The target is ribosomal protein L38e from leotiomyceta, possibly a single domain of it: MPSQVTDIKEFIEICRRKDASSAHVKKTSPQQIKFKVRCNRYLYTLVLKDQDKAEKLKQSLPPSLTISDVPKKNQKGKRVAK

The starting antibody Fv, numbered sequentially along each chain: VH: QVQLQQSGPELVRPGASVKMSCKASGYDFTSYYMHWVKQRPGQALEWIGMIFPLVGLPTLNQKFRGKATLNVDKSSNTAYMQLSSLTSEDSAVYYCARLKGKDTYWGQGTTLTVSS VL: DIQMTQSPASLSASVGETVTITCRASENIKKFLTWYQQKQGKSPQLLVYNANNLGEGVPSRFSGSGSGTQFSLKINSLQPEDFGGYFCQHILYPPYTFGGGTKLEVK

Predicted starting complex, target first:
Amino acid sequence: MPSQVTDIKEFIEICRRKDASSAHVKKTSPQQIKFKVRCNRYLYTLVLKDQDKAEKLKQSLPPSLTISDVPKKNQKGKRVAK
Amino acid sequence: QVQLQQSGPELVRPGASVKMSCKASGYDFTSYYMHWVKQRPGQALEWIGMIFPLVGLPTLNQKFRGKATLNVDKSSNTAYMQLSSLTSEDSAVYYCARLKGKDTYWGQGTTLTVSS
Amino acid sequence: DIQMTQSPASLSASVGETVTITCRASENIKKFLTWYQQKQGKSPQLLVYNANNLGEGVPSRFSGSGSGTQFSLKINSLQPEDFGGYFCQHILYPPYTFGGGTKLEVK
Repeated sequence: MPSQVTDIKEFIEICRRKDASSAHVKKTSPQQIKFKVRCNRYLYTLVLKDQDKAEKLKQSLPPSLTISDVPKKNQKGKRVAK
Repeated sequence: QVQLQQSGPELVRPGASVKMSCKASGYDFTSYYMHWVKQRPGQALEWIGMIFPLVGLPTLNQKFRGKATLNVDKSSNTAYMQLSSLTSEDSAVYYCARLKGKDTYWGQGTTLTVSS
Repeated sequence: DIQMTQSPASLSASVGETVTITCRASENIKKFLTWYQQKQGKSPQLLVYNANNLGEGVPSRFSGSGSGTQFSLKINSLQPEDFGGYFCQHILYPPYTFGGGTKLEVK
């Protein structure tokens, strides 16, 4: 069962664990940005509404953690590929 | 220009506590960790810990658990470190720093002297 | 905890010489290593980040190399302003430990 985390502090601490291997960031709507971190036992999910907080959180993640973005469509119809 | 301005030198007695500050300017204080580093005279740098100002989350080197406490005040763009139960081993220069690849900046240091 | 072993602890050299300082990590830190310069009585300053990228305004006579567990800082054609302290630091995961430092002195 996916593990949902509601506290940014708790999510950051999970990301700093030695068993955290990768993270995914996806904007699913204008007010929903999902962060997922894969650990040995669980996939932890944090959902944010604030894009500014989401960008700051993304910058704060450990450099050892592999981070991938899901491409998004902007107003000009362009897609940012990773 | 990014600047990290640290509080002035401190002379304190053993057993006391001290609180030093690091005021950030020239960037978004909540976007970056603030790190704290100790350097005794003639010795290597020692990482104390860091704090993420957005949420006030500290991460400490276990060596400094019970010794150092990290806090921030977002309204004044200031990070704080308190050192408790001071001994002569705590006499050092203490730096705050933003350690983020090319975006790395250091404060000027705060000298702490613990003297009986 | 990741231990950083820096060598040499001190080094004497003349202006115009080329010197190399090394750091070894106790485990694989990929390229997450930073080099700093520290002049006596001053704060550390960034030289190299992510093992081999020069900081802004750092002269091209400085170069960093290595990955994994073995890293080097090379200074070509030493200038008078290059004498001082040098430290490495890993930034893989906390605690972000430093090497013991190298004091570069004029011969």

All structures and binding effects described here are computed, not measured.

## Mutant 1

Heavy T30S with light I91L and L92E ranks far lower than the starting design. In that design, heavy T30 hydrogen-bonds to target K56, light L92 lies against target S64 with a backbone hydrogen bond, and light I91 grazes target P63. The mutant cannot be placed reliably, so no one substitution can be blamed.

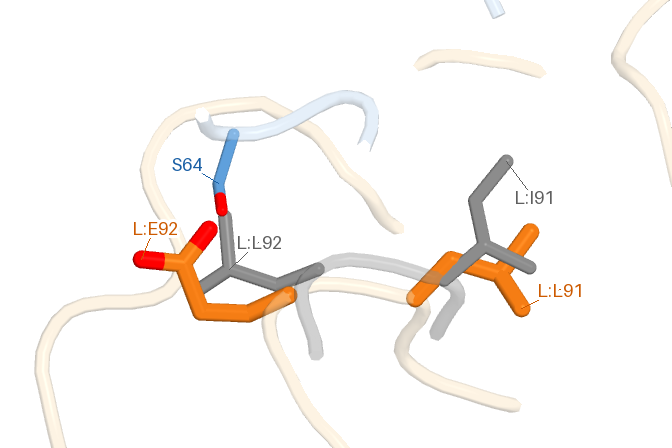
Light L92E and I91L near target S64, with old side chains in gray, new ones in orange and target residues in blue. In every panel, a dashed line is a polar contact in that particular model; some don't hold up in repeat predictions, and the text doesn't count them.

## Mutant 2

Heavy Y33W with light K30R outperforms the start in silico. Heavy Y33 hydrogen-bonds to target R16 and rests on S60. Tryptophan gives up that bond but spreads across target I12, R16 and S60, and hydrogen-bonds to the S60 backbone. Its larger ring seems well suited to bridging the two helices that carry these residues.

Light R30, meanwhile, bonds to the backbone of target S64, which lysine only brushes. Either gain could matter, and both carry forward as the new baseline.

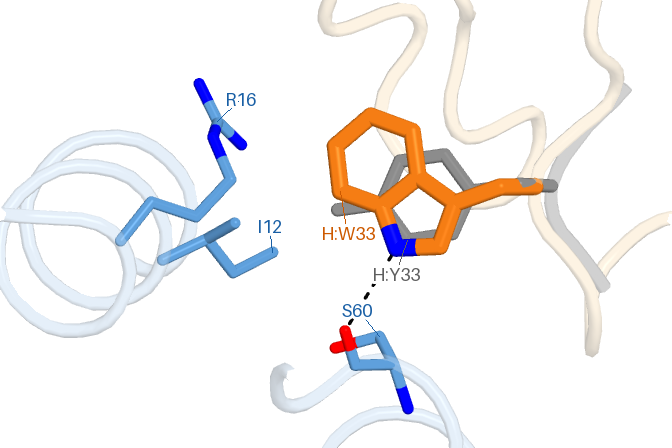
Heavy Y33W with target I12, R16 and S60.

## Mutant 3

Combining heavy S31D and V55K with light Y93F drops the design far below the baseline, and its binding mode is unresolved. In the baseline, heavy S31 skims target K56 and Q59, light Y93 leans on target K18, and heavy V55 covers target I8 and K9. A lysine at heavy 55 would put positive charge beside target K9, a plausible but unisolated cause.

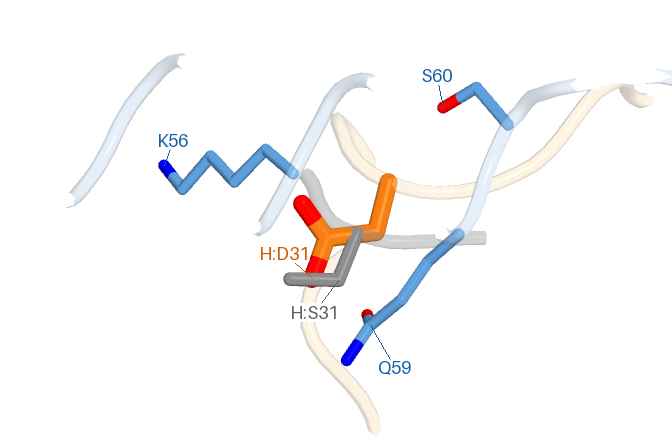
Heavy S31D with target K56, Q59 and S60.

## Mutant 4

Heavy F52R and T59S with light E27D underperform badly in silico. No dependable complex emerges, so only the old contacts guide us. Heavy F52 sits on target I12 and S60, heavy T59 hydrogen-bonds to target R16, and light E27 forms a salt bridge with target K18. Arginine would bring charge onto a partly hydrophobic patch, while the other two substitutions trim side chains that touch the target.

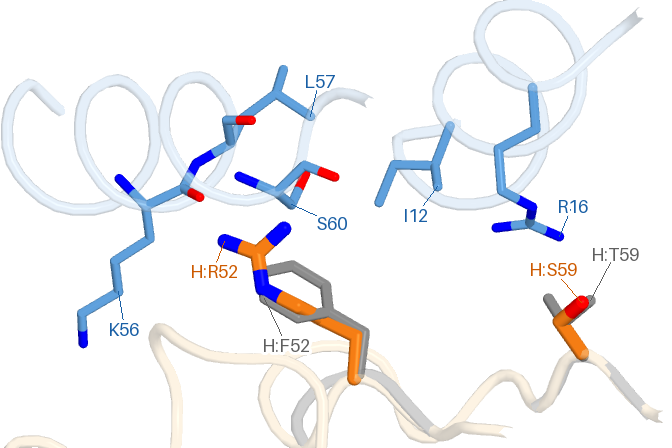
Heavy F52R and T59S, overlaid on the baseline pose, with target I12, R16, K56, L57 and S60.

## Mutant 5

With heavy L57D and K100P plus light F32L, the design ranks much lower, and its placement is uncertain. Three contacts are at stake: heavy L57 against target K9, I12 and E13, heavy K100 bonded to the target Q59 backbone, and light F32 over target P63 and S64. Proline cannot donate lysine's hydrogen bond, but its share of the loss is unknown.

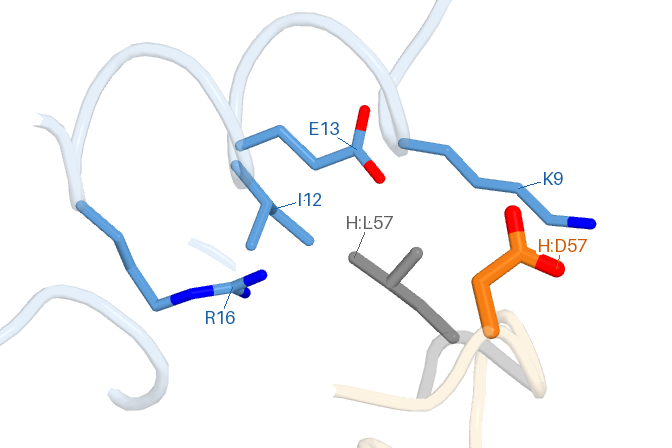
Heavy L57D, overlaid on the baseline pose, with target K9, I12, E13 and R16.

## Mutant 6

Heavy T30E with light L92H ranks level with the baseline and is not kept. Glutamate turns the hydrogen bond to target K56 into a salt bridge, and heavy S31 settles against that lysine. However, heavy D28 loses its own salt bridge to it, so the exchange may cancel out. Light H92 keeps the backbone bond to target S64 but loses leucine's packing.

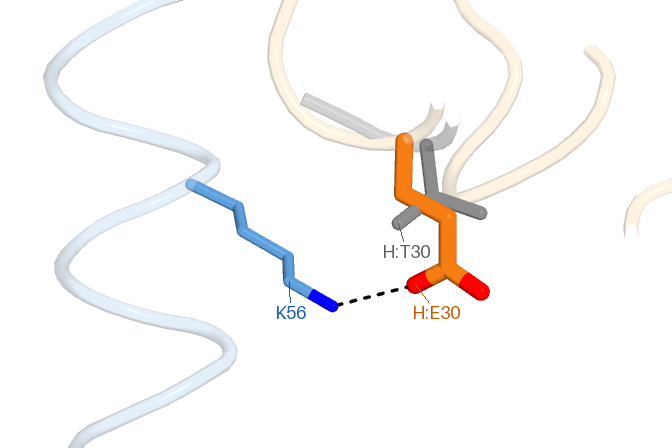
Heavy T30E with target K56.

## Mutant 7

Heavy L57D and D103L together rank far lower. Heavy 103 has no persistent contact with the target as either residue, which points toward heavy 57. Aspartate there still touches target K9, but leaves I12 and sits close to the like charge of E13. Lost hydrophobic contact and repulsion are the likely costs, though an indirect effect of heavy D103L remains possible.

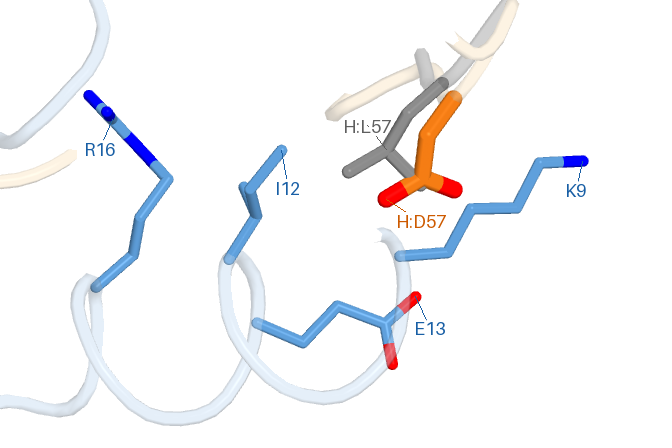
Heavy L57D with target K9, I12, E13 and R16.

## Mutant 8

The mutant carrying heavy F52Y and L54D with light R30F falls well below the baseline in silico and yields no trustworthy pose. It adds a hydroxyl to the ring lying on target I12 and S60, replaces a leucine resting on target K56, and removes the arginine bonded to the target S64 backbone. An acid near a lysine sounds attractive, but leucine may be valued for covering its aliphatic stem.

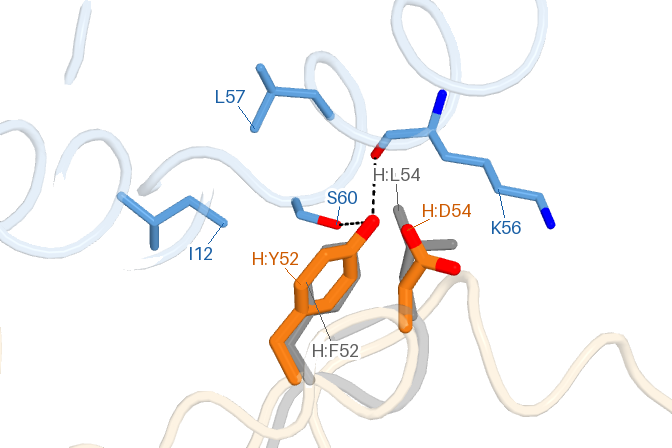
Heavy F52Y and L54D with target I12, K56, L57 and S60.

## Mutant 9

Heavy S31A with light I91S leaves the ranking essentially unchanged, and the baseline stands. Alanine nestles against target K56, which serine only skims, while light S91 largely withdraws from target P63. A small gain may offset a small loss, or neither may matter much.

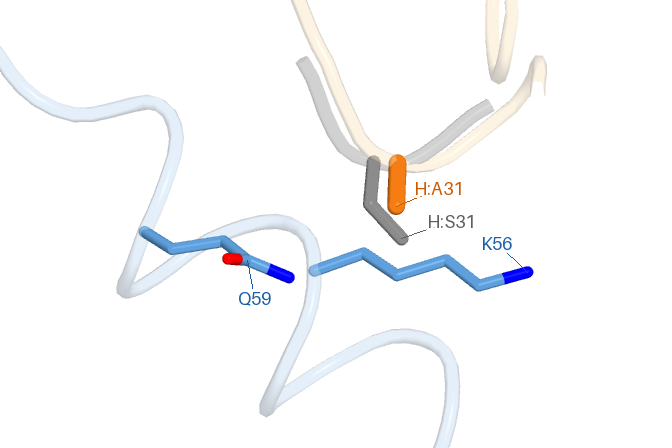
Heavy S31A with target K56 and Q59.

## Mutant 10

Heavy L57Y with light L92R underperforms by a wide margin in silico. Tyrosine keeps contact with target K9 and I12 and adds hydrogen bonds to E13 and R16. But heavy W33 loses its contact with target R16, and heavy V55 its backbone bond to target K9, suggesting that the larger ring disturbs its neighbors. Light R92 retains only the backbone bond to target S64, and its added charge could also count against this basic target.

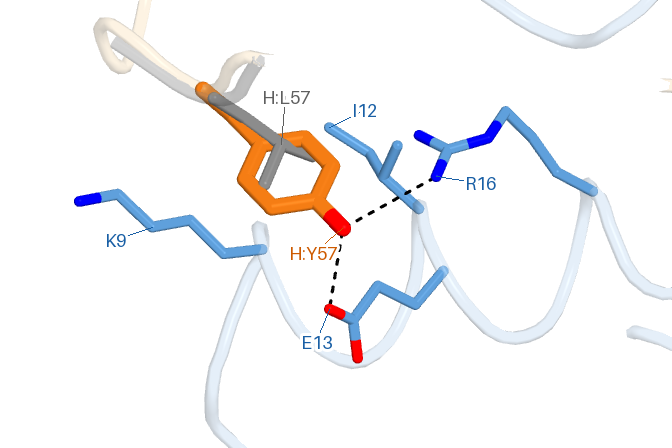
Heavy L57Y with target K9, I12, E13 and R16.

## Mutant 11

Heavy F52Y with light F32Y and Y93S also ranks far lower. Both new tyrosines find hydrogen bonds to the target backbone, heavy Y52 at K56 and light Y32 at P63. Against that, light Y32 no longer covers target S64, light S93 loses target K18, and heavy W33 comes away from target R16. The new bonds apparently do not repay the lost packing.

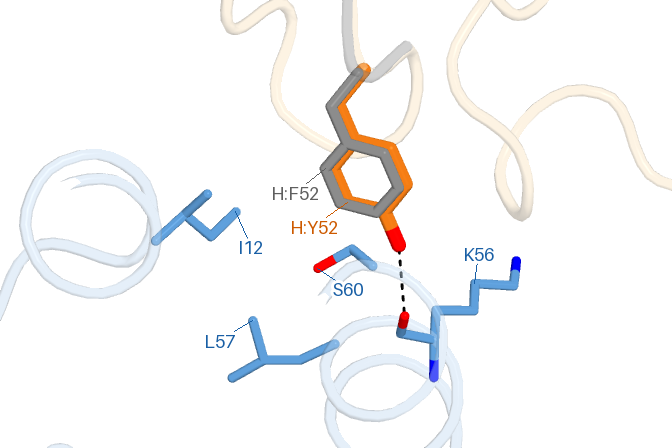
Heavy F52Y with target I12, K56, L57 and S60.

## Mutant 12

Pairing heavy P58Y with light F32R sends the ranking sharply down and leaves the docking unclear. Light F32 offers a flat face to target P63 and S64, which a flexible, charged arginine would probably reproduce poorly. Heavy P58 makes no lasting target contact, but replacing it could reshape the loop that holds heavy L57 and T59.

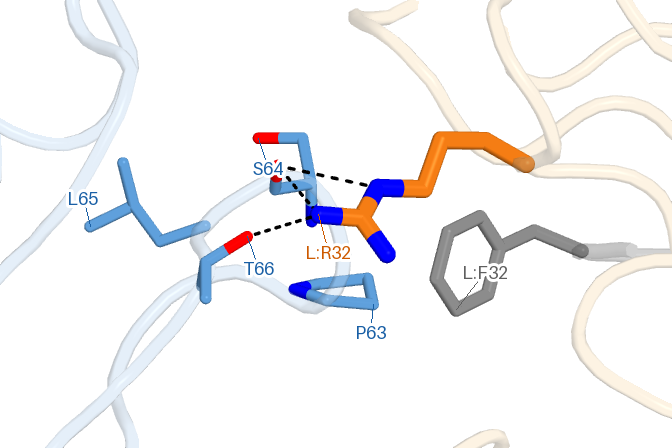
Light F32R with target P63, S64, L65 and T66.

## Mutant 13

Heavy T30E and S31A with light L92I rank higher than the baseline. Heavy E30 lies along target K56 and forms a salt bridge, while heavy A31 presses on the same lysine. This time heavy D28 keeps its salt bridge too. Light I92 preserves the backbone bond to target S64, without leucine's packing.

Both heavy substitutions appeared separately, with other partners, in mutants that only tied. The benefit may lie in their combination or in the isoleucine, and all three enter the baseline.

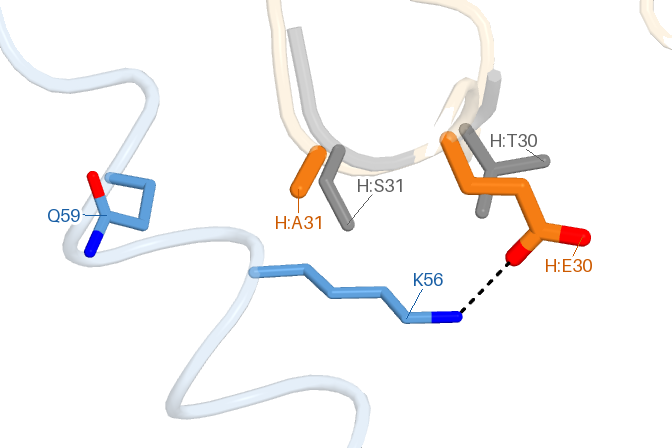
Heavy S31A and T30E with target K56 and Q59.

## Mutant 14

Reverting through heavy E30T and A31S while adding heavy L57S underperforms the new baseline in silico. The reversions give up the added salt bridge and packing at target K56. Serine at heavy 57 touches target K9 but no longer I12 or E13. Heavy T59 also lets go of target R16, which bonds to light Y96 instead. Losses on either helix could account for the drop.

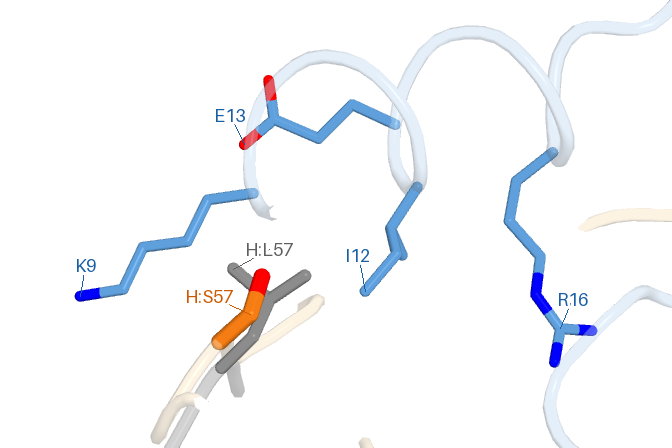
Heavy L57S with target K9, I12, E13 and R16.

## Mutant 15

Heavy A31Q and Y32R with light P94L rank about the same as the baseline, which stays. Contacts shift toward target Q59: heavy Q31 and F52 now touch it, and heavy R32 and K100 hydrogen-bond to it. In exchange, heavy F52 leaves target I12 and heavy E30 loses its packing on target K56. Light L94 only grazes target R16, whose hydrogen bond passes from heavy T59 to light Y96. This looks like an even trade.

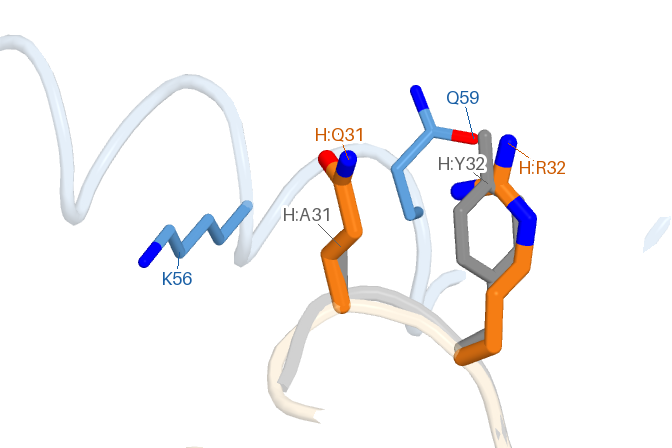
Heavy A31Q and Y32R with target K56 and Q59.

## Mutant 16

Heavy E30Q with A31W ranks much lower. Tryptophan reaches target K53, K56 and L57 and gains a backbone bond to Q59, but neutral heavy Q30 disengages. Heavy L54 loses target K56, heavy V55 loses target I8, and even the distant salt bridge from light E27 to target K18 breaks. The bulky ring may shift the whole antibody, compounding the loss of the acid.

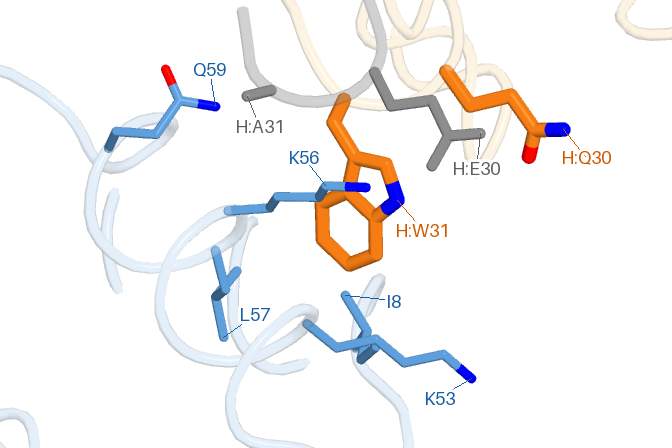
Heavy A31W and E30Q with target I8, K53, K56, L57 and Q59.

## Mutant 17

Heavy L54A and T59S with light F32A fall far short of the baseline in silico, with no credible pose. In the baseline, heavy L54 covers target K53 and K56, heavy T59 holds target R16, and light F32 covers target P63 and S64. Shrinking all three at once probably removes too much contact surface.

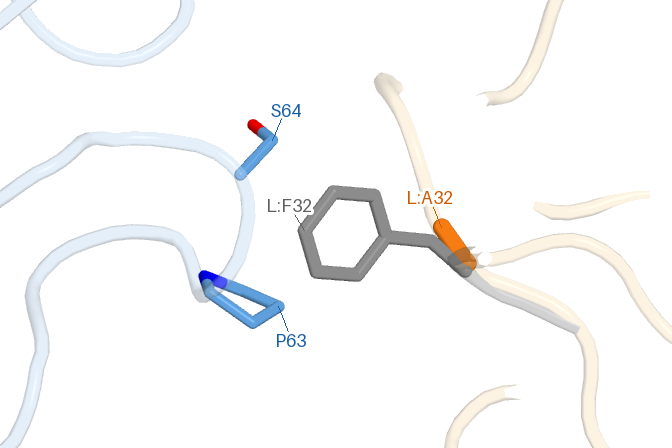
Light F32A, overlaid on the baseline pose, with target P63 and S64.

## Mutant 18

Heavy A31R with T59V ranks lower. Arginine retains contact with target K56 and adds Q59, though it brings positive charge to the lysine. Valine resembles threonine in shape but lacks the hydroxyl, and both the hydrogen bond and the packing with target R16 disappear. Either substitution could be responsible.

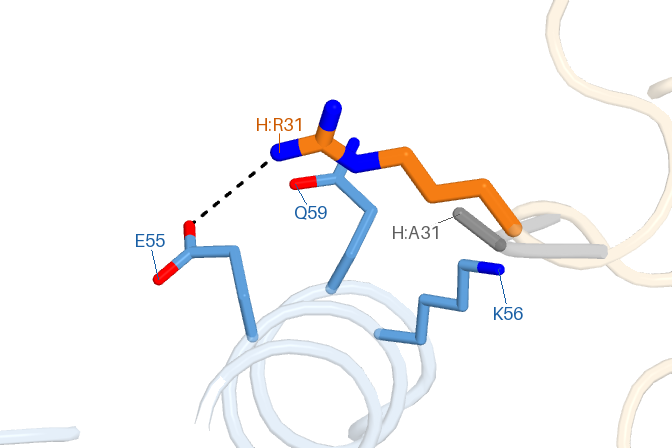
Heavy A31R with target E55, K56 and Q59.

## What the predictions favor

The best design is mutant 13, carrying heavy T30E, S31A and Y33W with light K30R and L92I. It ranks far higher than the start, and its interface is predicted with confidence: VH: QVQLQQSGPELVRPGASVKMSCKASGYDFEAYWMHWVKQRPGQALEWIGMIFPLVGLPTLNQKFRGKATLNVDKSSNTAYMQLSSLTSEDSAVYYCARLKGKDTYWGQGTTLTVSS VL: DIQMTQSPASLSASVGETVTITCRASENIRKFLTWYQQKQGKSPQLLVYNANNLGEGVPSRFSGSGSGTQFSLKINSLQPEDFGGYFCQHIIYPPYTFGGGTKLEVK

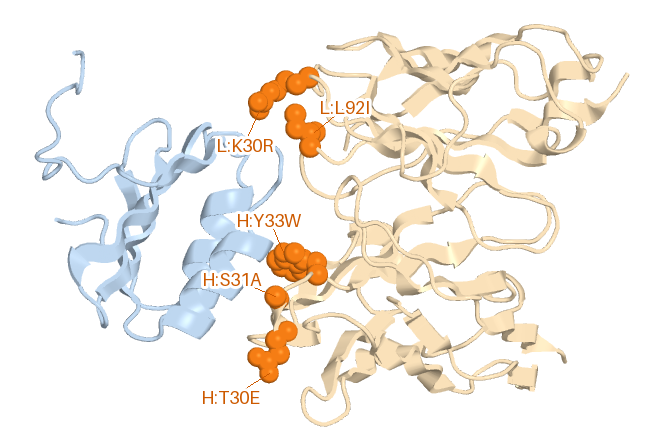
The final complex, with the target in pale blue, the binder in pale orange and side chains that differ from the start as orange spheres.

The predictions favor a hydrophobic center on the target's two helices: tryptophan at heavy 33 and phenylalanine at heavy 52 over I12 and S60, with aliphatic heavy L54, V55 and L57 against K53, K56, I8, K9 and I12. Around it, the target's basic residues take polar partners. Target K56 suits acids at heavy 28 and 30 beside a compact alanine at heavy 31, although glutamine there appears tolerated. Target R16 pairs with the hydroxyl of heavy T59, and target K18 with light E27 and Y93.

The target's P63–S64 loop is best served by phenylalanine at light 32 and a hydrogen bond from light R30. Light 92 bonds through the backbone and seems less particular. Heavy K100 supplies a further bond to the target Q59 backbone.

Since substitutions came in groups, the cautions are inferences. The predictions disfavor charge in the hydrophobic center, especially an acid at heavy 57 near target E13, as well as tryptophan at heavy 31 and trimming the side chains that cover the target. Extra hydrogen bonds bring no predicted benefit when established packing is lost along the way.